The target is a Knr4/Smi1-like domain-containing protein from the PVC group.

Target sequence: MIDSGWLGFPPATETDISEAEHRIGTRLPPSLRDFYAVTNGWRTTGPFVWEVLPTTRIGWLQDLVPQLYDMATAAEAIPGPFKKDPGDARLMEYRLEQGTRVKRSLVLSLEGDASNWLLDPGTLNRAGEWAAGRWSSWNPAMEWQAESFAELMREELKTFRRLTRDERG

Starting binder: MSDEERLERLLLQQARYEVEIIVAIFEAREEGLSEEEIRKLFKAKMRPNREFVKTIRRLRRRVAARERERR

Backbone model:
């Protein structure tokens, strides 16, 4: 009995993908669907933690990481100096927007270096892609730099290449 | 280098190569390649990955066997 031999899994079927979409309540973005058509998730191996959950395990932040959702909600309830300065008001508005984006996100990974991969369906481009990013407990607001899951994968590859370039042997 | 160190290094090389395969597929779709062309591309890219897999499996078996004998 021989497994697939790679760190991924057998491809998701169209039924697997559509069942996830029904459970989630929306169609997944094209690049994520394309990924699942190649492999239904990704395993972590070795010292670099990197996973993508299978179609059966992805879900909304409130469902999968309720403690993070609750933290974001509690932060919104803390009074701020909304009337102090125009600059302060814009900073507060930005912070509330980031919290809103995190709370509405689809979670693609649970295991990582204090990080989760998130997709934000509320930031949508003309191709139907969702903004993608890495949320980290040490920098929770600033990882929405990818326009799609495909771009997030490209950024991760750059990091992977950088981190493995210094190996000897 | 120990079998355990060699195994860890090979797993890292495999993981990086597999990410490169996925990115190549995304790029192929963006360029408009057909599903059949993408399937052929995937098969071609997986050929070198098979050598990683064979070596890794052999090393895992050796490491596991050594651990059982040390008990």
């Amino acid at each position: 009995m021989i497994d697939s031999g790679w760190l991924g899994f057998p491809p998701a079927t169209e039924t697997d993908i559509s069942e996830a979409e029904h459970r989630i309540g929306t169609r997944l973005p094209p690049s994520l669907r394309d990924f699942y058509a190649v492999t239904n998730g990704w395993r972590t191996t070795g010292p670099f933690v990197w996973e993508v959950l299978p179609t059966t395990r992805i879900g909304w932040l409130q469902d999968l990481v309720p403690q993070l959702y609750d933290m974001a909600t509690a932060a919104e309830a803390i009074p701020g100096p909304f009337k102090k300065d125009p600059g302060d008001a814009r900073l507060m508005e930005y912070r509330l927007e980031q919290g809103t984006r995190v709370k509405r996100s689809l979670v693609l990974s649970l295991e990582g270096d204090a990080s989760n991969w998130l997709l934000d369906p509320g930031t949508l481009n003309r191709a139907g892609e969702w903004a993608a990013g890495r949320w980290s407990s040490w920098n929770p607001a600033m990882e929405w730099q990818a326009e799609s899951f495909a771009e997030l994968m490209r950024e991760e590859l750059k990091t992977f290449r950088r981190l493995t370039r210094d190996e000897r042997g | 280098m120990s079998d355990e160190e060699r195994l860890e290094r090979l797993l890292l090389q495999q993981a990086r190569y597999e990410v490169e395969i996925i990115v190549a597929i995304f790029e192929a779709r963006e360029e408009g390649l057909s599903e059949e062309e993408i399937r052929k591309l995937f098969k071609a890219k997986m050929r070198p990955n098979r050598e990683f897999v064979k070596t890794i499996r052999r090393l895992r078996r050796r490491v596991a066997a050594r651990e059982r004998e040390r008990r």

Nothing here is measured: every structure and every effect on binding is a model's prediction.

Problem: The first trial is R16L/I25A. In the binder's first helix, Arg16 lies against the target's Phe160 and Arg161 and hydrogen-bonds to Thr164, while Ile25 touches target Val38. How does the pair fare?

Solution: It ranks far lower, and the starting design remains the parent sequence. The model cannot place the binder reliably. Losing a hydrogen bond or nonpolar bulk could each be responsible.

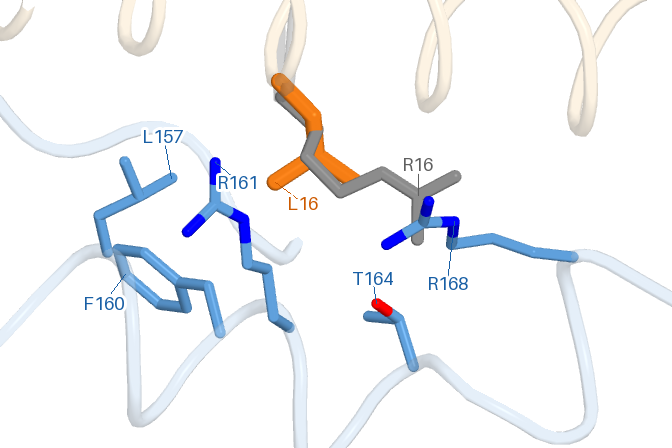
R16L near target Phe160, Arg161 and Thr164, with the old side chain gray, the new one orange and the target's residues blue. Each close-up shows one of several predicted models, with close polar atoms joined by dashes; the text counts only contacts that most of the models share.

Problem: Binder Ile22 nestles among the target's Trp6, Phe35, Val38, Trp42 and Met153, and binder Glu30 forms a salt bridge with target Arg154. What does I22T/E30M do?

Solution: These mutations are expected to hurt, and the binding arrangement is uncertain. Threonine brings polarity to a greasy pocket and methionine removes a charge, so either may contribute.

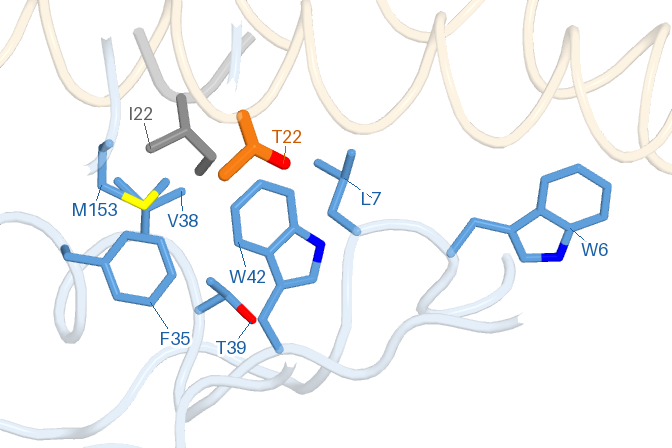
I22T among target Trp6, Phe35, Val38, Trp42 and Met153.

Problem: Can I22L, which swaps the binder's isoleucine for its isomer, serve the same hydrophobic pocket?

Solution: The design ranks lower, again without a dependable placement. Since size and hydrophobicity are preserved, side-chain shape probably matters.

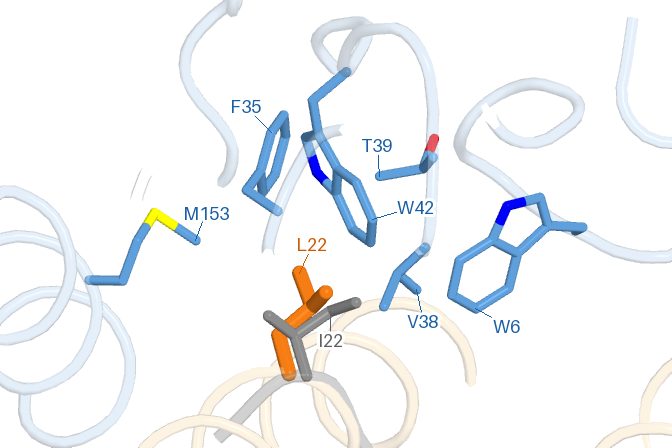
I22L beside target Phe35, Trp42 and Met153.

Problem: The pocket around binder Ile22 is rich in aromatic rings. What happens when I22Y adds another?

Solution: It ranks far lower. No trustworthy complex emerges, but tyrosine may be too bulky for the space.

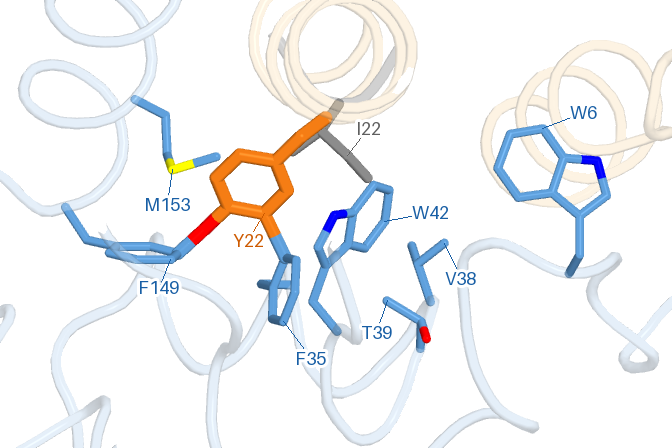
I22Y with target Trp6, Phe35, Trp42 and Phe149.

Problem: Binder Gln14 hydrogen-bonds to the backbone of target Gly5 and rests against Leu7. What follows from Q14V?

Solution: The modelled interaction gets weaker. Valine still touches Leu7, but its side chain cannot hydrogen-bond, which likely explains the decline.

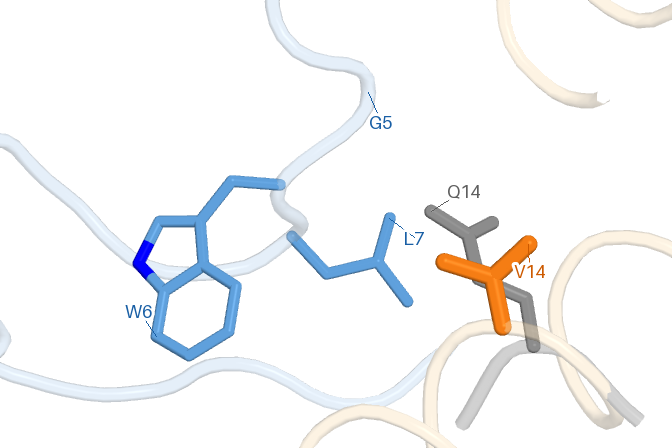
Q14V next to target Gly5, Trp6 and Leu7.

Problem: Binder Arg16 contacts the target's Phe160, Arg161 and Thr164, while Glu35, in the binder's second helix, has no lasting partner on the target. How does R16E/E35L compare?

Solution: It ranks far higher and becomes the parent sequence. Glu16 keeps those contacts and adds a salt bridge to Arg161, while Leu35 meets target Asp34 and Ala37. The binder shifts, drawing its first helix against target Phe48 and Leu163 and away from Trp6. Turning like charges into opposite charges plausibly helps, though neither mutation is tested alone.

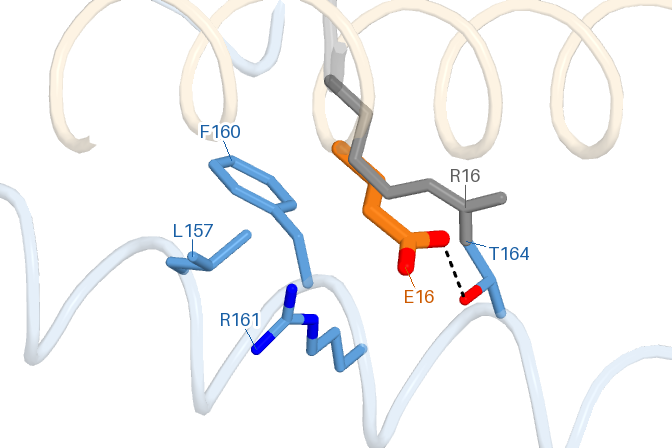
R16E facing target Phe160, Arg161 and Thr164.

Problem: In this parent, binder Glu18 touches the target's Leu7, Trp42 and Val49 and hydrogen-bonds to Thr45. What is the effect of E18W?

Solution: The modelled interaction gets much weaker. Tryptophan retains only Leu7 and Trp42, and the binder's second helix loses contacts with target Gly5, Trp6 and Leu7. The site seems to need a polar group that reaches the threonine-bearing loop.

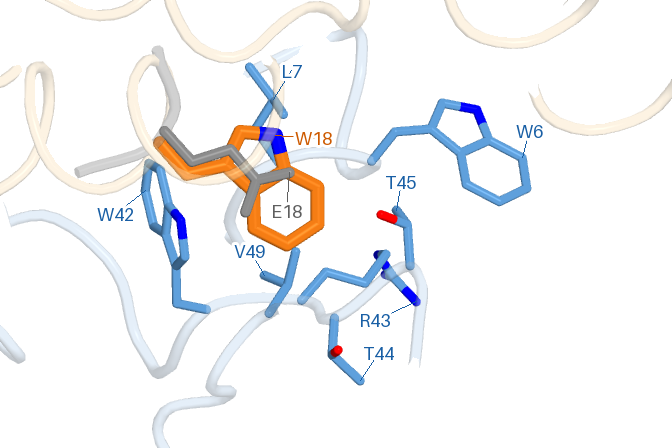
E18W near target Leu7, Trp42, Thr45 and Val49.

Problem: Binder Ile22 now sits against target Phe35, Trp42 and Met153. What does a charge do here, in I22E?

Solution: It is expected to hurt badly. Glutamate keeps these neighbours and even hydrogen-bonds to Trp42, but binder contacts with target Phe48 and Phe160 are lost elsewhere. Burying a charge probably costs more than the bond repays, consistent with a pocket suited to isoleucine's shape and chemistry.

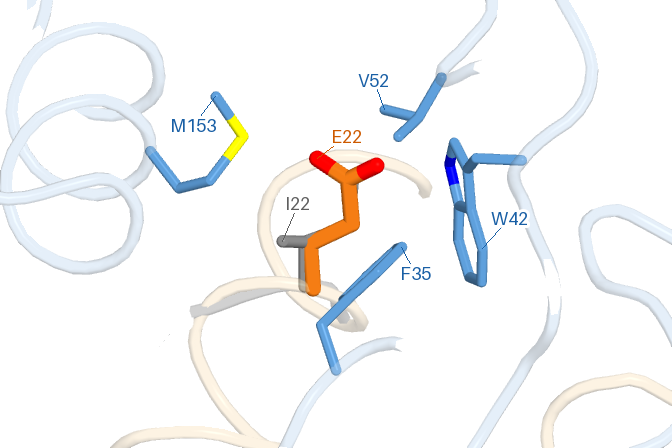
I22E surrounded by target Phe35, Trp42 and Met153.

Problem: Binder Glu27 only grazes target Arg154, and binder Arg60 hydrogen-bonds to the backbone of target Thr45. Where does E27Q/R60Y rank?

Solution: It comes out about level, so the parent sequence stays. Gln27 still just brushes Arg154, and Tyr60 makes no persistent contact. Both positions appear peripheral.

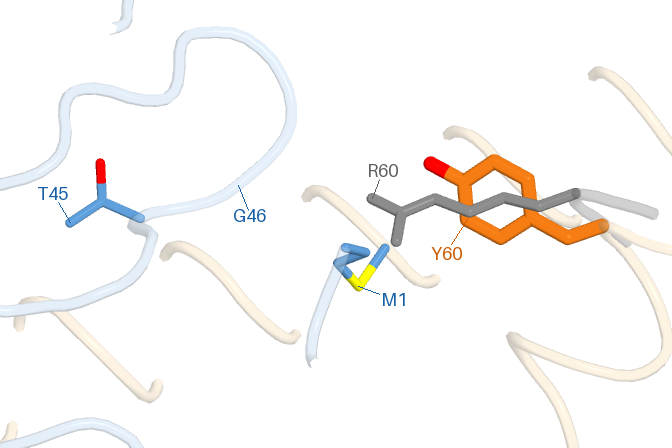
R60Y by target Met1, Thr45 and Gly46.

Problem: Binder Tyr17 skims target Leu7, while binder Asn49 has no regular contact with the target. What comes of Y17H/N49F?

Solution: The modelled interaction gets stronger, and both mutations are carried forward. His17 has no stable partner, but Phe49 settles on Leu7. Binder Phe42 also gains target Val38 and Thr39, although binder Met46 loses a backbone hydrogen bond. Covering Leu7 with a ring is a plausible benefit, but the pair cannot be separated.

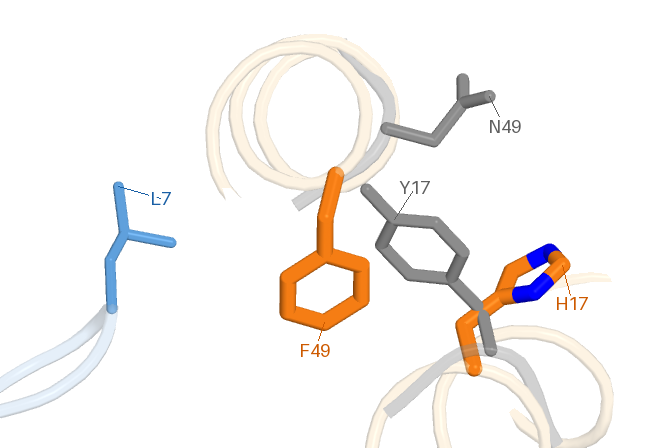
N49F and Y17H with target Leu7.

Problem: Binder Val19 touches the target's Met153, Glu156, Leu157 and Phe160, and binder Phe42 covers target Val38, Thr39 and Trp42. What does V19A/F42N do?

Solution: The ranking is essentially unchanged, and the parent is kept. Ala19 contacts target Trp50 and Leu157, and Asn42 keeps only Val38. New contacts between the binder's first helix and target Arg168 may offset the losses.

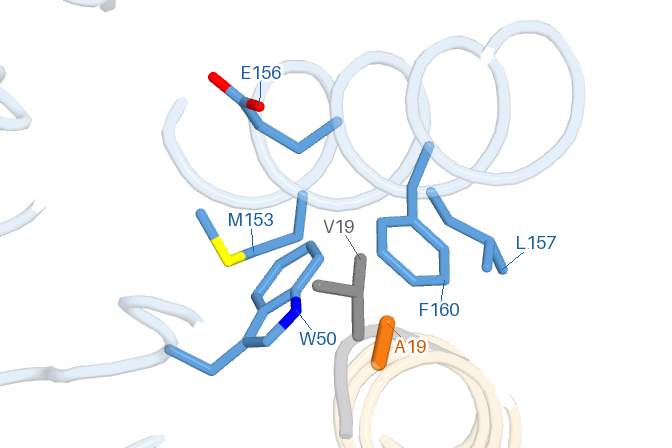
V19A near target Trp50, Met153, Leu157 and Phe160.

Problem: Met46, in the binder's second helix, leans on target Leu7. How does M46F fare?

Solution: It ranks lower. Phenylalanine keeps Leu7 and adds target Ser4, so the contacts do not explain the drop. A rigid ring may fit less easily than flexible methionine.

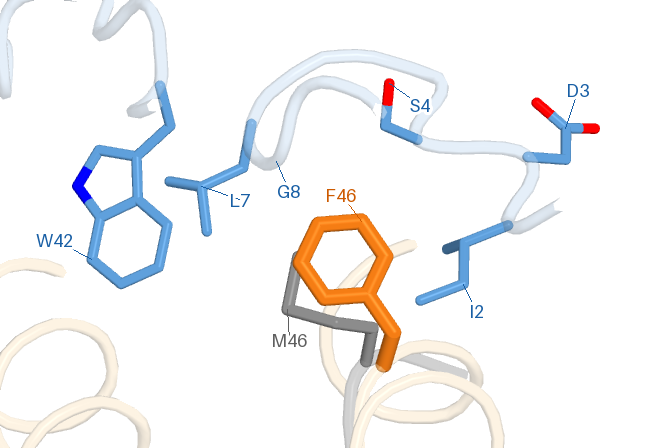
M46F alongside target Ser4 and Leu7.

Problem: Binder Glu20 touches target Leu157 and pairs with Arg161, while binder Phe42 lies over target Val38, Thr39 and Trp42. What about E20D/F42G?

Solution: This pair is expected to hurt greatly. Asp20 keeps the salt bridge but loses Leu157, Gly42 scarcely reaches target Trp6 and Leu7, and the binder moves. Since asparagine at position 42 was tolerated alongside V19A, losing the ring seems an incomplete explanation. Glycine may destabilize the helix, or aspartate may be too short.

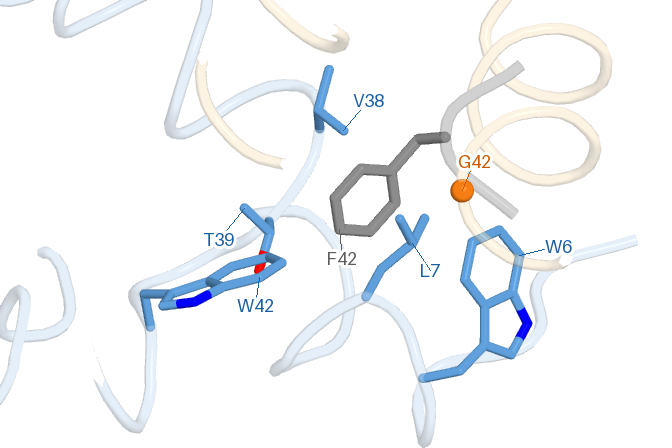
F42G near target Trp6, Leu7, Val38 and Trp42.

Problem: Binder Leu12 reaches the target's Phe48, Phe160, Leu163, Thr164 and Glu167. Does L12I make a difference?

Solution: The two rank about the same, and leucine stays. Isoleucine retains only Phe48 and Leu163, while binder Arg57 picks up target Ser4. This site seems less particular about shape than the pocket at binder position 22.

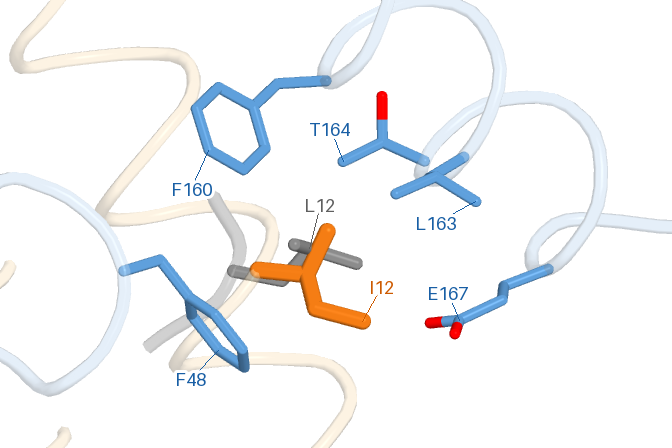
L12I beside target Phe48, Phe160 and Leu163.

Problem: Binder Val19 faces target Met153, Glu156, Leu157 and Phe160. What happens with the larger side chain of V19Y?

Solution: The design ranks higher and becomes the parent sequence. Tyrosine gives up Met153 but extends to target Val49 and Trp117, and binder Glu16 trades Thr164 for a salt bridge with target Arg168. The ring probably fills spare room, which would be an added benefit rather than a requirement, since alanine was tolerated alongside F42N.

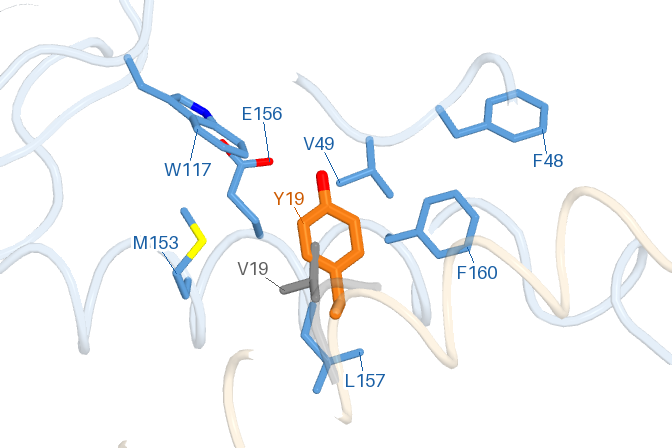
V19Y with target Val49, Trp117, Leu157 and Phe160.

Problem: Binder Glu18 now hydrogen-bonds to target Trp42 and Thr44 and touches Val49. What does shortening it with E18D do?

Solution: The modelled interaction gets much weaker. Aspartate bonds to target Thr45 instead, and the binder's second helix loses contacts with target Trp42 and Leu7. Together with E18W, this suggests that the site depends on both glutamate's reach and its polar tip.

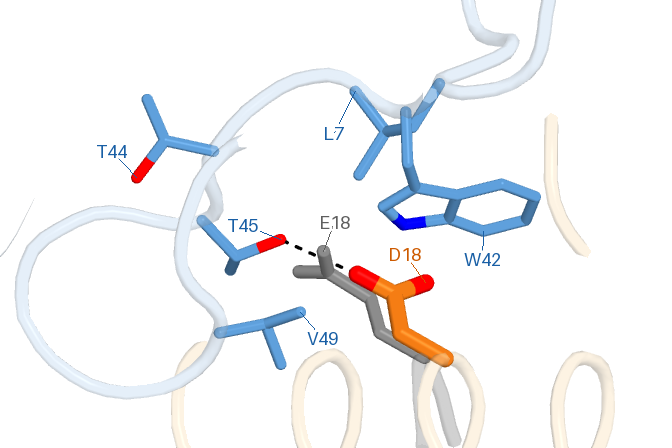
E18D near target Trp42, Thr44, Thr45 and Val49.

The best design carries R16E/Y17H/V19Y/E35L/N49F. It ranks far higher than the start, and its interface is predicted with confidence.

Final binder: MSDEERLERLLLQQAEHEYEIIVAIFEAREEGLSLEEIRKLFKAKMRPFREFVKTIRRLRRRVAARERERR

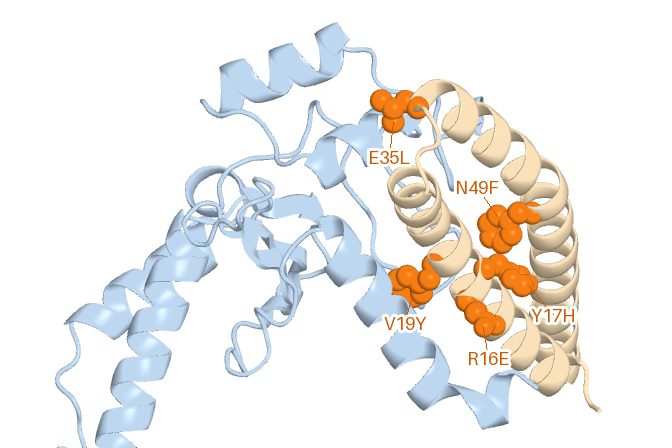
The final complex, with the target pale blue, the binder pale orange and the side chains that differ from the start as orange spheres.

Against this target, the predictions favor a first helix with isoleucine at position 22, fitted against target Phe35, Trp42 and Met153, and tyrosine at 19, reaching target Val49 and Trp117. Either leucine or isoleucine serves at 12. Binder Phe26 also lies in the hydrophobic patch, though no trial tests it.

Around that core, they favor glutamate at binder position 18 for target Trp42 and Thr44, and hydrogen-bonding glutamine at 14. Glutamates at 16 and 20 complement target Arg161, and Leu35 and Phe49 add nonpolar contacts from the second helix, though the evidence for these comes from paired mutations.

The changes to avoid, according to the predictions, are reshaping, enlarging or charging the binder's Ile22, replacing Glu18 with a shorter or bulkier residue, and putting valine at 14 or phenylalanine at 46. The pairs R16L/I25A, I22T/E30M and E20D/F42G are also expected to hurt.